Q: The target is a cold-shock protein from Pseudomonadota, possibly one domain of it, with this sequence: MHTRVCVARGSRGRTHRIQHEVIKDMQYGTVKWFNDAKGFGFISPEDGSADVFVHFSAINAKGFRSLQEGQRVSYQLTQGPKGAQASEVTIAAEA

The starting design is a 79-residue minibinder: GNKIMELINKLMDLIIRFFSGDSDHISKKDVKKIRKQIKKVEKEWKKNKDKEAEKEIEILKEIVDYIYDAYEKSKKKKQ

Where do the two meet?

A: The target's strands present an aromatic patch of Trp33, Phe40, Phe42, Phe53 and His55, bordered by Lys32, Asn35, Ala84 and Gln85. Its loops add Lys38, Asp51, Pro81, Lys82 and Gly83. The binder covers this site with its first and third helices and the loop after the first.

All structures and outcomes here are computed, and none has been checked by experiment. Each variant is compared with the template, meaning the best design so far.

Q: What happens when the binder's loop residue Asp24 goes to Glu?

A: Predicted binding stays about the same. Both side chains only graze the target's Pro81, so the extra length finds nothing new to hold.

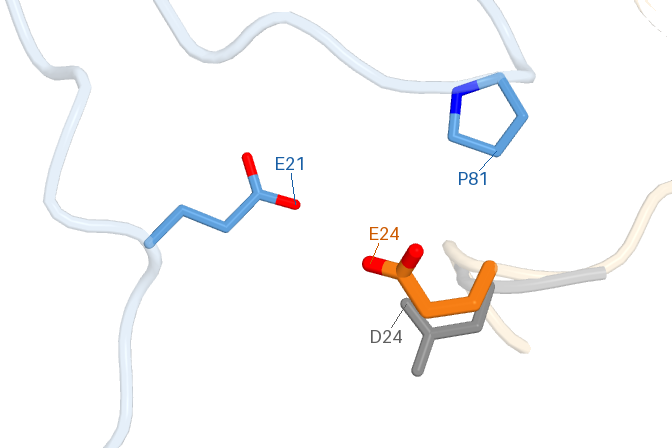
Asp24 to Glu with the target's Glu21 and Pro81; in close-ups the old side chain is gray, the new one orange and target residues blue. Only one of the repeated predictions is pictured each time, with dashes for its possible hydrogen bonds; the text counts only contacts that most of the models share.

Q: And Ser20 to Leu, in the first helix?

A: This replacement is predicted to stabilize the complex. Serine has no lasting contact, whereas leucine rests against the target's Phe53 and His55, and the binder's Phe19 gains a backbone hydrogen bond to the target's Gln85. A larger nonpolar side chain probably helps by covering more of the aromatic patch. This variant becomes the template.

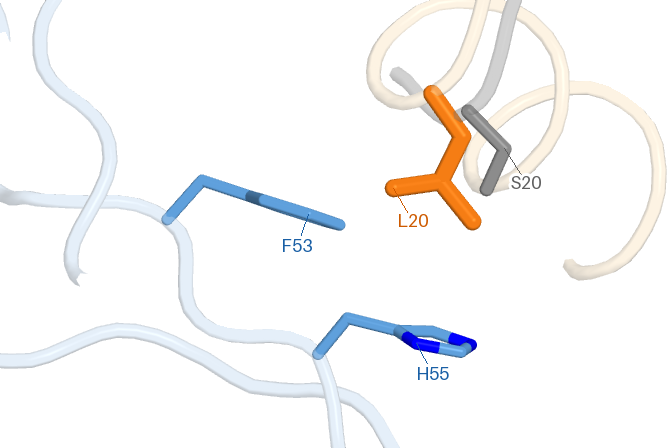
Ser20 to Leu with the target's Phe53 and His55.

Q: What about Glu62 to Arg, in the third helix?

A: The predicted stability of the complex hardly moves. A salt bridge with the target's Lys32 gives way to two positive charges close together, so that bridge appears to contribute little.

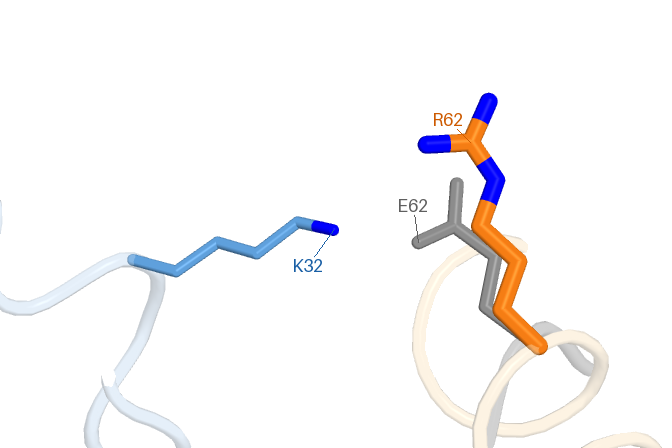
Glu62 to Arg with the target's Lys32.

Q: How does Asn9 to Asp fare, in the first helix?

A: It leaves predicted binding essentially unchanged. Aspartate keeps the contact with the target's Lys38 and adds a salt bridge. The binder's Asp13 already pairs with that lysine, which may make a second acid redundant. The template keeps Asn9.

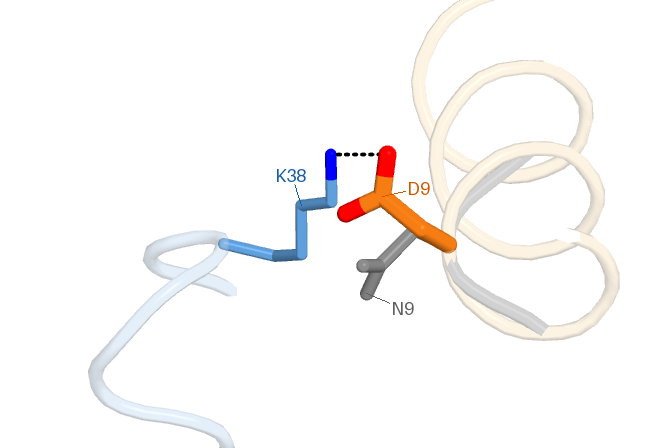
Asn9 to Asp with the target's Lys38, the old binder laid onto the new pose.

Q: What does Ile16 to Ala do, further along that helix?

A: It is predicted to diminish binding. Isoleucine lies against the target's Lys38 and Phe40, while alanine reaches only Phe40. Lysine's long hydrocarbon stem is a useful packing surface, and a lone methyl group seems too short to use it.

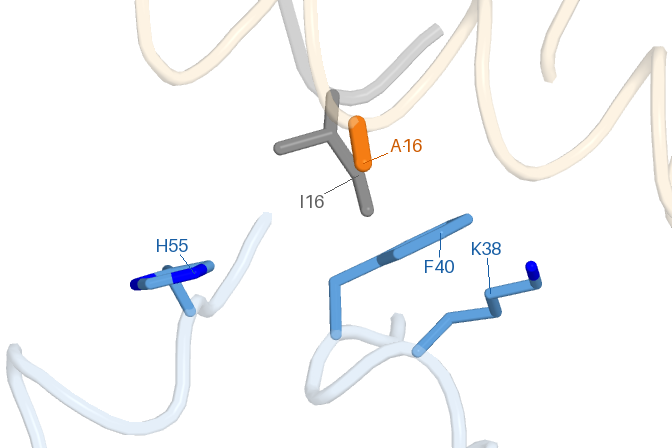
Ile16 to Ala with the target's Lys38, Phe40 and His55.

Q: And Asp24 to Asn, in the loop?

A: No real change in binding is predicted. Asparagine skims the target's Pro81 just as aspartate does, so the charge here seems unimportant. Asp24 stays.

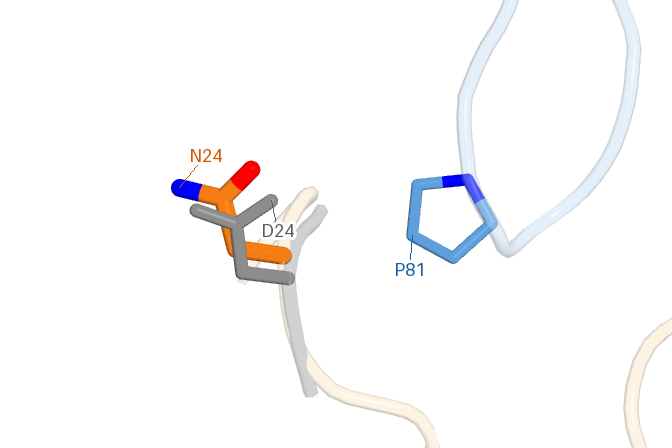
Asp24 to Asn with the target's Pro81.

Q: What follows from Phe18 to Lys together with Gly21 to Asp, where the first helix ends?

A: The pair is predicted to destabilize the complex severely. In the template, Phe18 leans on the target's Lys82 and makes a backbone hydrogen bond to it, while Gly21 brushes the same lysine. The variant cannot be placed on the target reliably, so its contacts are unknown. Losing the ring or the flexible glycine could each matter, and the two effects cannot be separated.

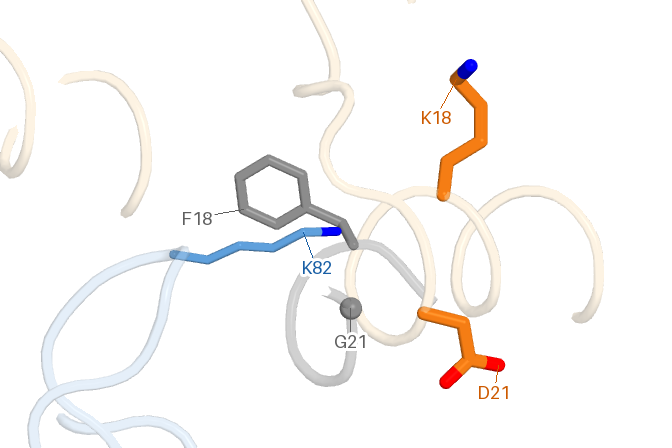
Phe18 to Lys and Gly21 to Asp with the target's Lys82.

Q: How about Ile16 to Arg combined with Glu62 to Arg?

A: Predicted binding is greatly diminished. Arg16 gives up isoleucine's packing and makes only glancing contact with the target's Lys38 and His55, and Arg62 has no consistent partner. Since Arg62 alone is neutral on this template, position 16 is the likelier cause. A positive side chain seems a poor fit between a phenyl ring and a lysine.

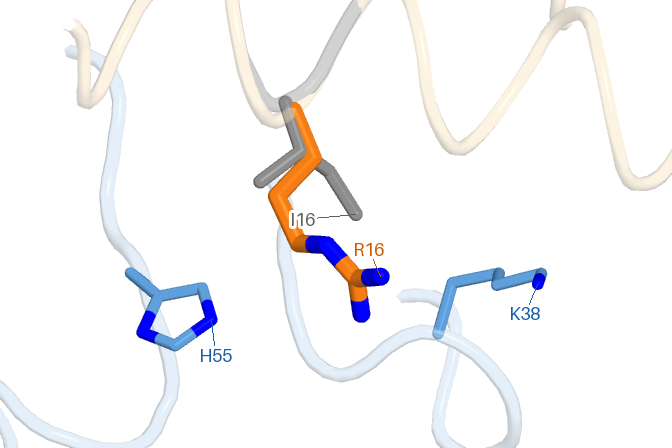
Ile16 to Arg with the target's Lys38 and His55, the old binder laid onto the new pose.

Q: What of Glu56 to Leu with Ile63 to Val, both in the third helix?

A: Together they are predicted to boost binding, and both enter the template. The contacts do not show why. Position 56 only grazes the target's Asn35 before and after, and valine sits on the target's Trp33 and Phe42 as isoleucine does. The binder's Ile15 even loses contact with the target's Phe40. Neither replacement can be credited alone.

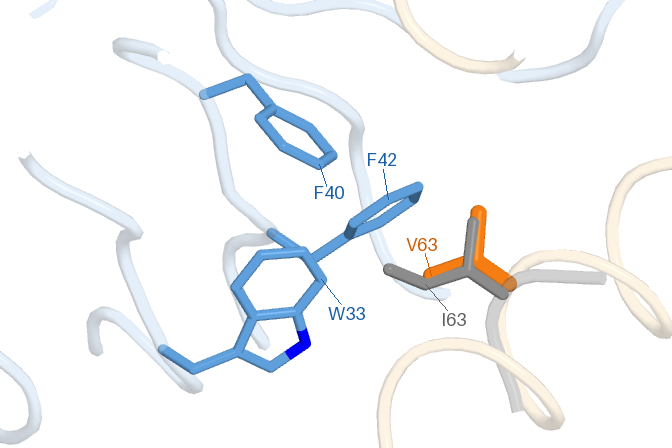
Ile63 to Val with the target's Trp33, Phe40 and Phe42.

Q: What if Leu56 then goes to Arg?

A: That is predicted to destabilize the complex. Either residue scarcely reaches the target's Asn35, but the binder's Met12 loses its own contact with Asn35. The effect may be indirect, through how the binder's helices sit together.

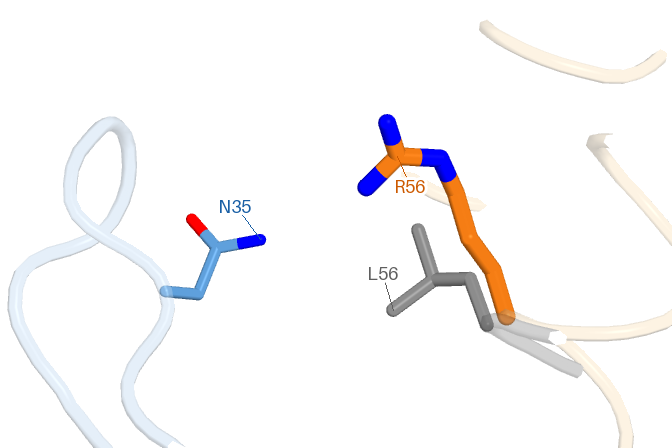
Leu56 to Arg with the target's Asn35.

Q: And Gly21 to Asn in the loop, with Tyr66 to Trp in the third helix?

A: These are predicted to diminish binding sharply. In the template, Tyr66 fits against the target's Phe42, Asp51 and Gly83 and hydrogen-bonds to the backbone of its Asp51 and Ala84. Tryptophan, bulkier and lacking the hydroxyl, keeps only a faint touch on Gly83. Asn21 gains a backbone hydrogen bond to the target's Lys82. The lost tyrosine contacts are a plausible cause, though replacing the glycine may also carry a cost.

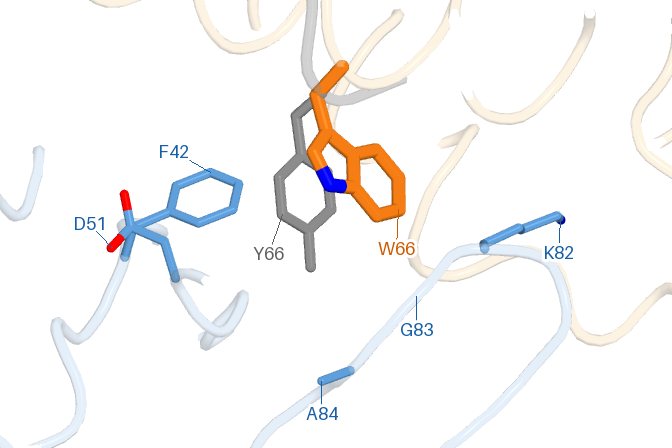
Tyr66 to Trp with the target's Phe42, Asp51, Lys82, Gly83 and Ala84.

Q: What does Glu62 to Gln do?

A: The complex is predicted to be about as stable as before. The salt bridge with the target's Lys32 fades to a passing contact, again suggesting that it is dispensable. Elsewhere, the binder's Ser23 gains a backbone hydrogen bond to the target's Lys82, and its Asp24 settles on the target's Pro81. The template keeps Glu62.

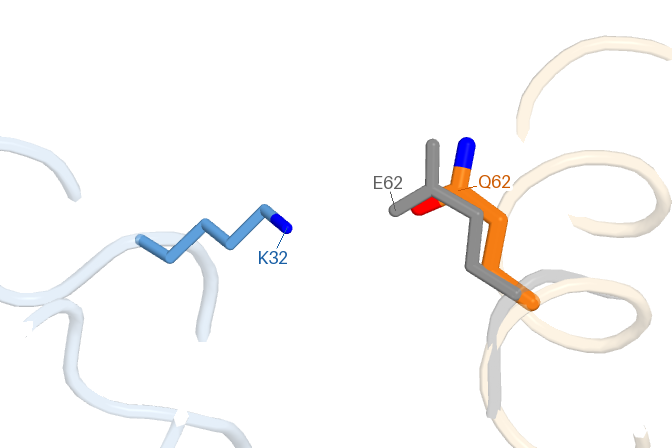
Glu62 to Gln with the target's Lys32.

Q: How does Phe19 to Leu, in the first helix, fare alongside Glu62 to Asp?

A: The combination is predicted to strongly destabilize the complex. Phe19 spans the target's Phe42 and Phe53, whereas leucine reaches only Phe53, though the backbone hydrogen bond to the target's Gln85 survives. The binder's Met12 also loses the target's Asn35, and its Tyr66 loses the bond to the target's Asp51. Asp62 keeps the salt bridge at an otherwise tolerant position, so the missing ring is the likelier cause, although neither replacement appears alone.

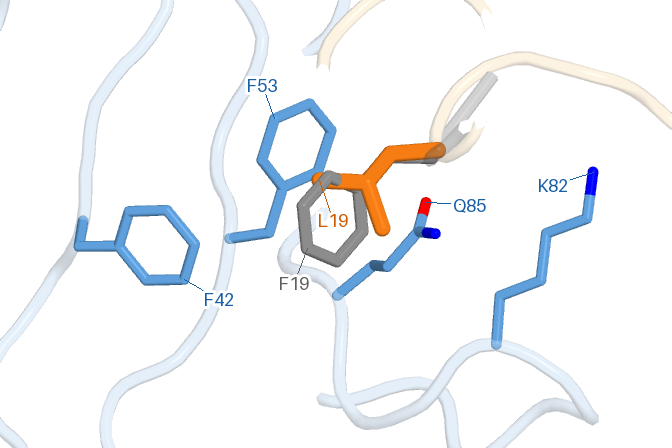
Phe19 to Leu with the target's Phe42, Phe53, Lys82 and Gln85.

Q: What about Ile16 to Tyr?

A: Binding is predicted to be much diminished. Tyrosine keeps the target's Lys38 and Phe40 and reaches its His55, even forming a hydrogen bond there, and the binder's Ile15 regains Phe40. However, the binder's Asn9 loses Lys38, its Phe19 and Tyr66 lose their bonds to the target's Gln85 and Asp51, and its Glu62 comes close to the like charge of Asp51. The large ring appears to shift the whole binder, costing more than it gains locally.

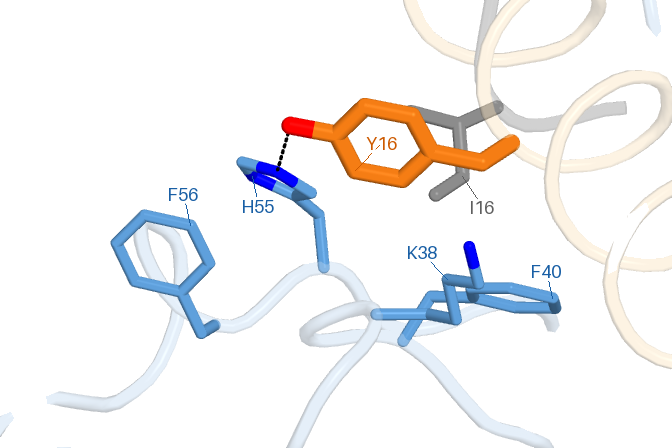
Ile16 to Tyr with the target's Lys38, Phe40, His55 and Phe56.

Q: And Ile16 to Ala on the present template?

A: Here it is predicted to destabilize the complex heavily. Alanine again holds the target's Phe40 but not its Lys38. The binder's Ile15 moves onto Phe40, while its Val63 loses the target's Trp33 and its Tyr66 loses both the target's Phe42 and the bond to Asp51. Ile16 seems to help seat both helices, with a size that neither alanine nor tyrosine matches.

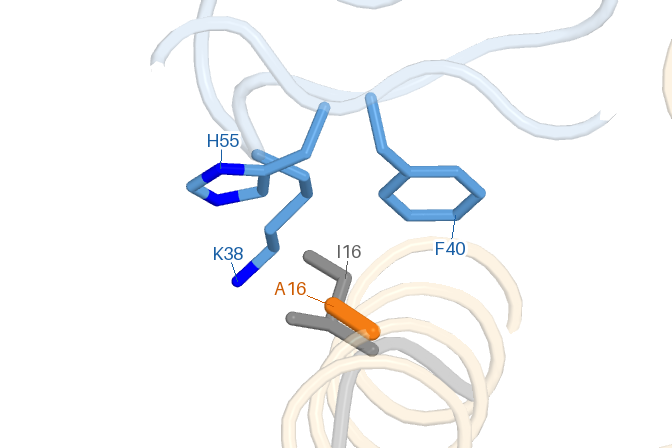
Ile16 to Ala with the target's Lys38, Phe40 and His55.

Q: What happens with Ile26 to Leu, in the loop?

A: The replacement is predicted to diminish binding. Isoleucine touches the target's Pro81 and Lys82, and leucine only Lys82. The two are the same size, so the position of the branch probably matters.

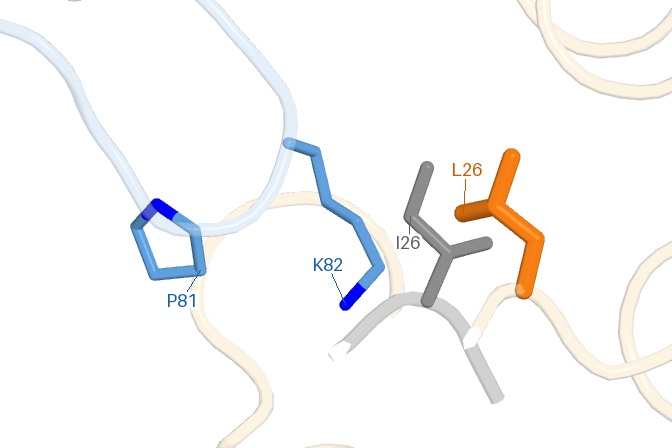
Ile26 to Leu with the target's Pro81 and Lys82.

Q: And Leu20 to Asp?

A: A large loss of stability is predicted for the complex. Aspartate abandons the target's Phe53 and His55. The binder's Phe19 loses its bond to the target's Gln85 and its Met12 loses the target's Asn35, although its Gly21 gains a backbone hydrogen bond to the target's Lys82. Like serine, this small polar residue leaves the rings uncovered, which suggests that the position needs nonpolar bulk.

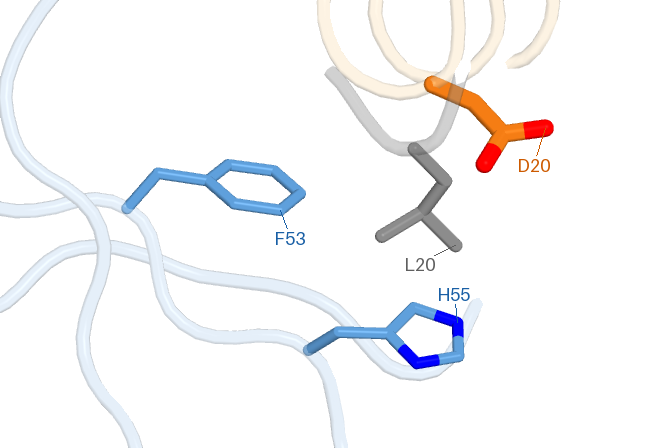
Leu20 to Asp with the target's Phe53 and His55.

Q: What does Met12 to Asp do, in the first helix?

A: It is predicted to diminish binding substantially. Methionine lies across the target's Asn35, Lys38 and Phe40. Aspartate still meets Lys38 and Phe40 and hydrogen-bonds to Asn35, and the binder's Ile15 picks up Phe40, so the contacts alone look adequate. The likely cost is stripping water from a charged group to press it against an aromatic ring.

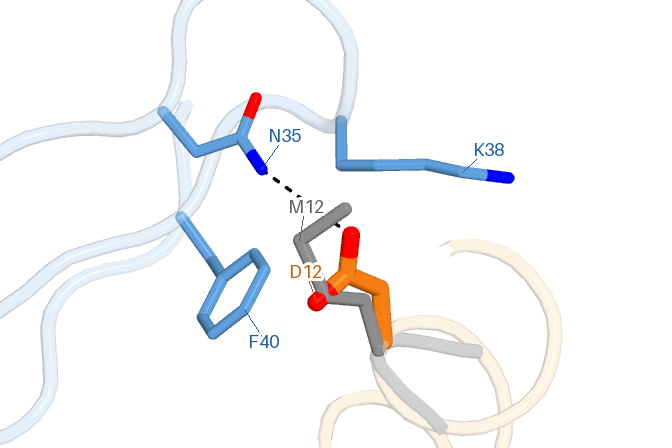
Met12 to Asp with the target's Asn35, Lys38 and Phe40.

Q: How about Ala70 to Leu, in the third helix?

A: This one is predicted to stabilize the complex, and it joins the template. Alanine touches only the target's Lys82, while leucine also covers its Gly83. The binder's Ser23 gains a backbone hydrogen bond to Lys82, and its Asp24 rests on the target's Pro81. In exchange, the binder's Tyr66 loses Gly83 and both hydrogen bonds to the target's backbone. Fuller nonpolar cover of this loop apparently outweighs those bonds.

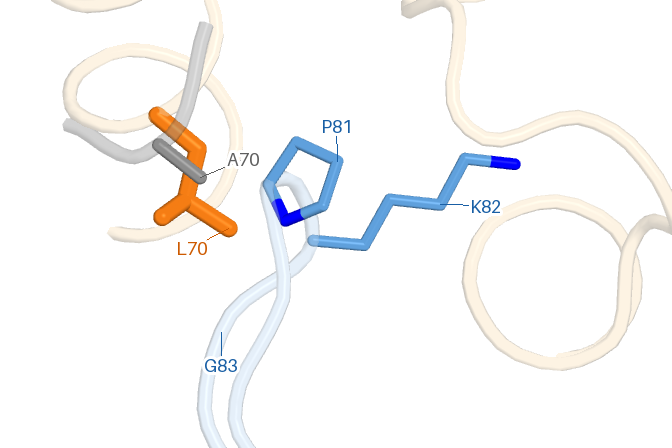
Ala70 to Leu with the target's Pro81, Lys82 and Gly83.

Q: Which design comes out best overall?

A: The template carrying Ser20 to Leu, Glu56 to Leu, Ile63 to Val and Ala70 to Leu. It is predicted to bind far better than the starting design, with a confidently modelled interface.

Its sequence is: GNKIMELINKLMDLIIRFFLGDSDHISKKDVKKIRKQIKKVEKEWKKNKDKEAEKLIEILKEVVDYIYDLYEKSKKKKQ

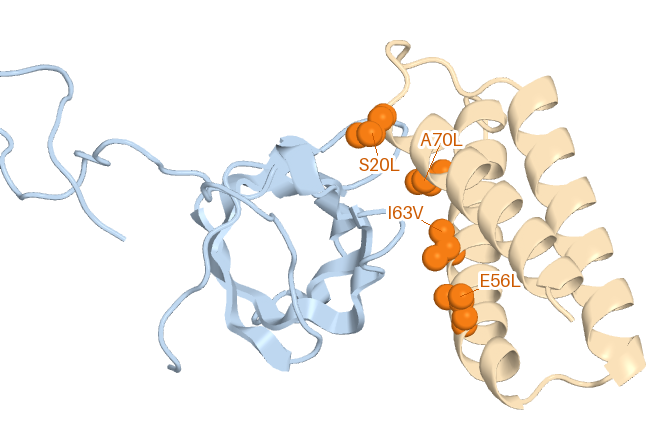
The whole final complex, with the target pale blue, the binder pale orange and side chains that differ from the start as orange spheres.

Q: What does this target want from a binder?

A: The predictions favor close nonpolar cover of its aromatic patch. On the binder's first helix, that means methionine at 12 and the mid-sized isoleucine at 16 over the target's Phe40 and Lys38, probably an aromatic ring at 19 spanning its Phe42 and Phe53, and leucine at 20 on its Phe53 and His55. On the third helix, Ile59 and Val63 cover the target's Trp33, and Val63 and Tyr66 meet its Phe42. Leucine is preferred to arginine at the binder's position 56, despite little direct contact.

The target's loop around Lys82 offers another hold, through the binder's Phe18, Ile26 and Leu70. Polar positions at the rim are more forgiving: the single replacements at the binder's 9, 24 and 62 make little predicted difference, even when a salt bridge comes or goes.

The predictions argue against charged side chains at the binder's 12, 16 and 20, against a much smaller or larger residue at 16, and against leucine at 26. They also suggest caution with Phe18, Phe19, Gly21 and Tyr66, although these are only replaced as part of pairs. On this surface, a new hydrogen bond is not expected to make up for a side chain that fits poorly.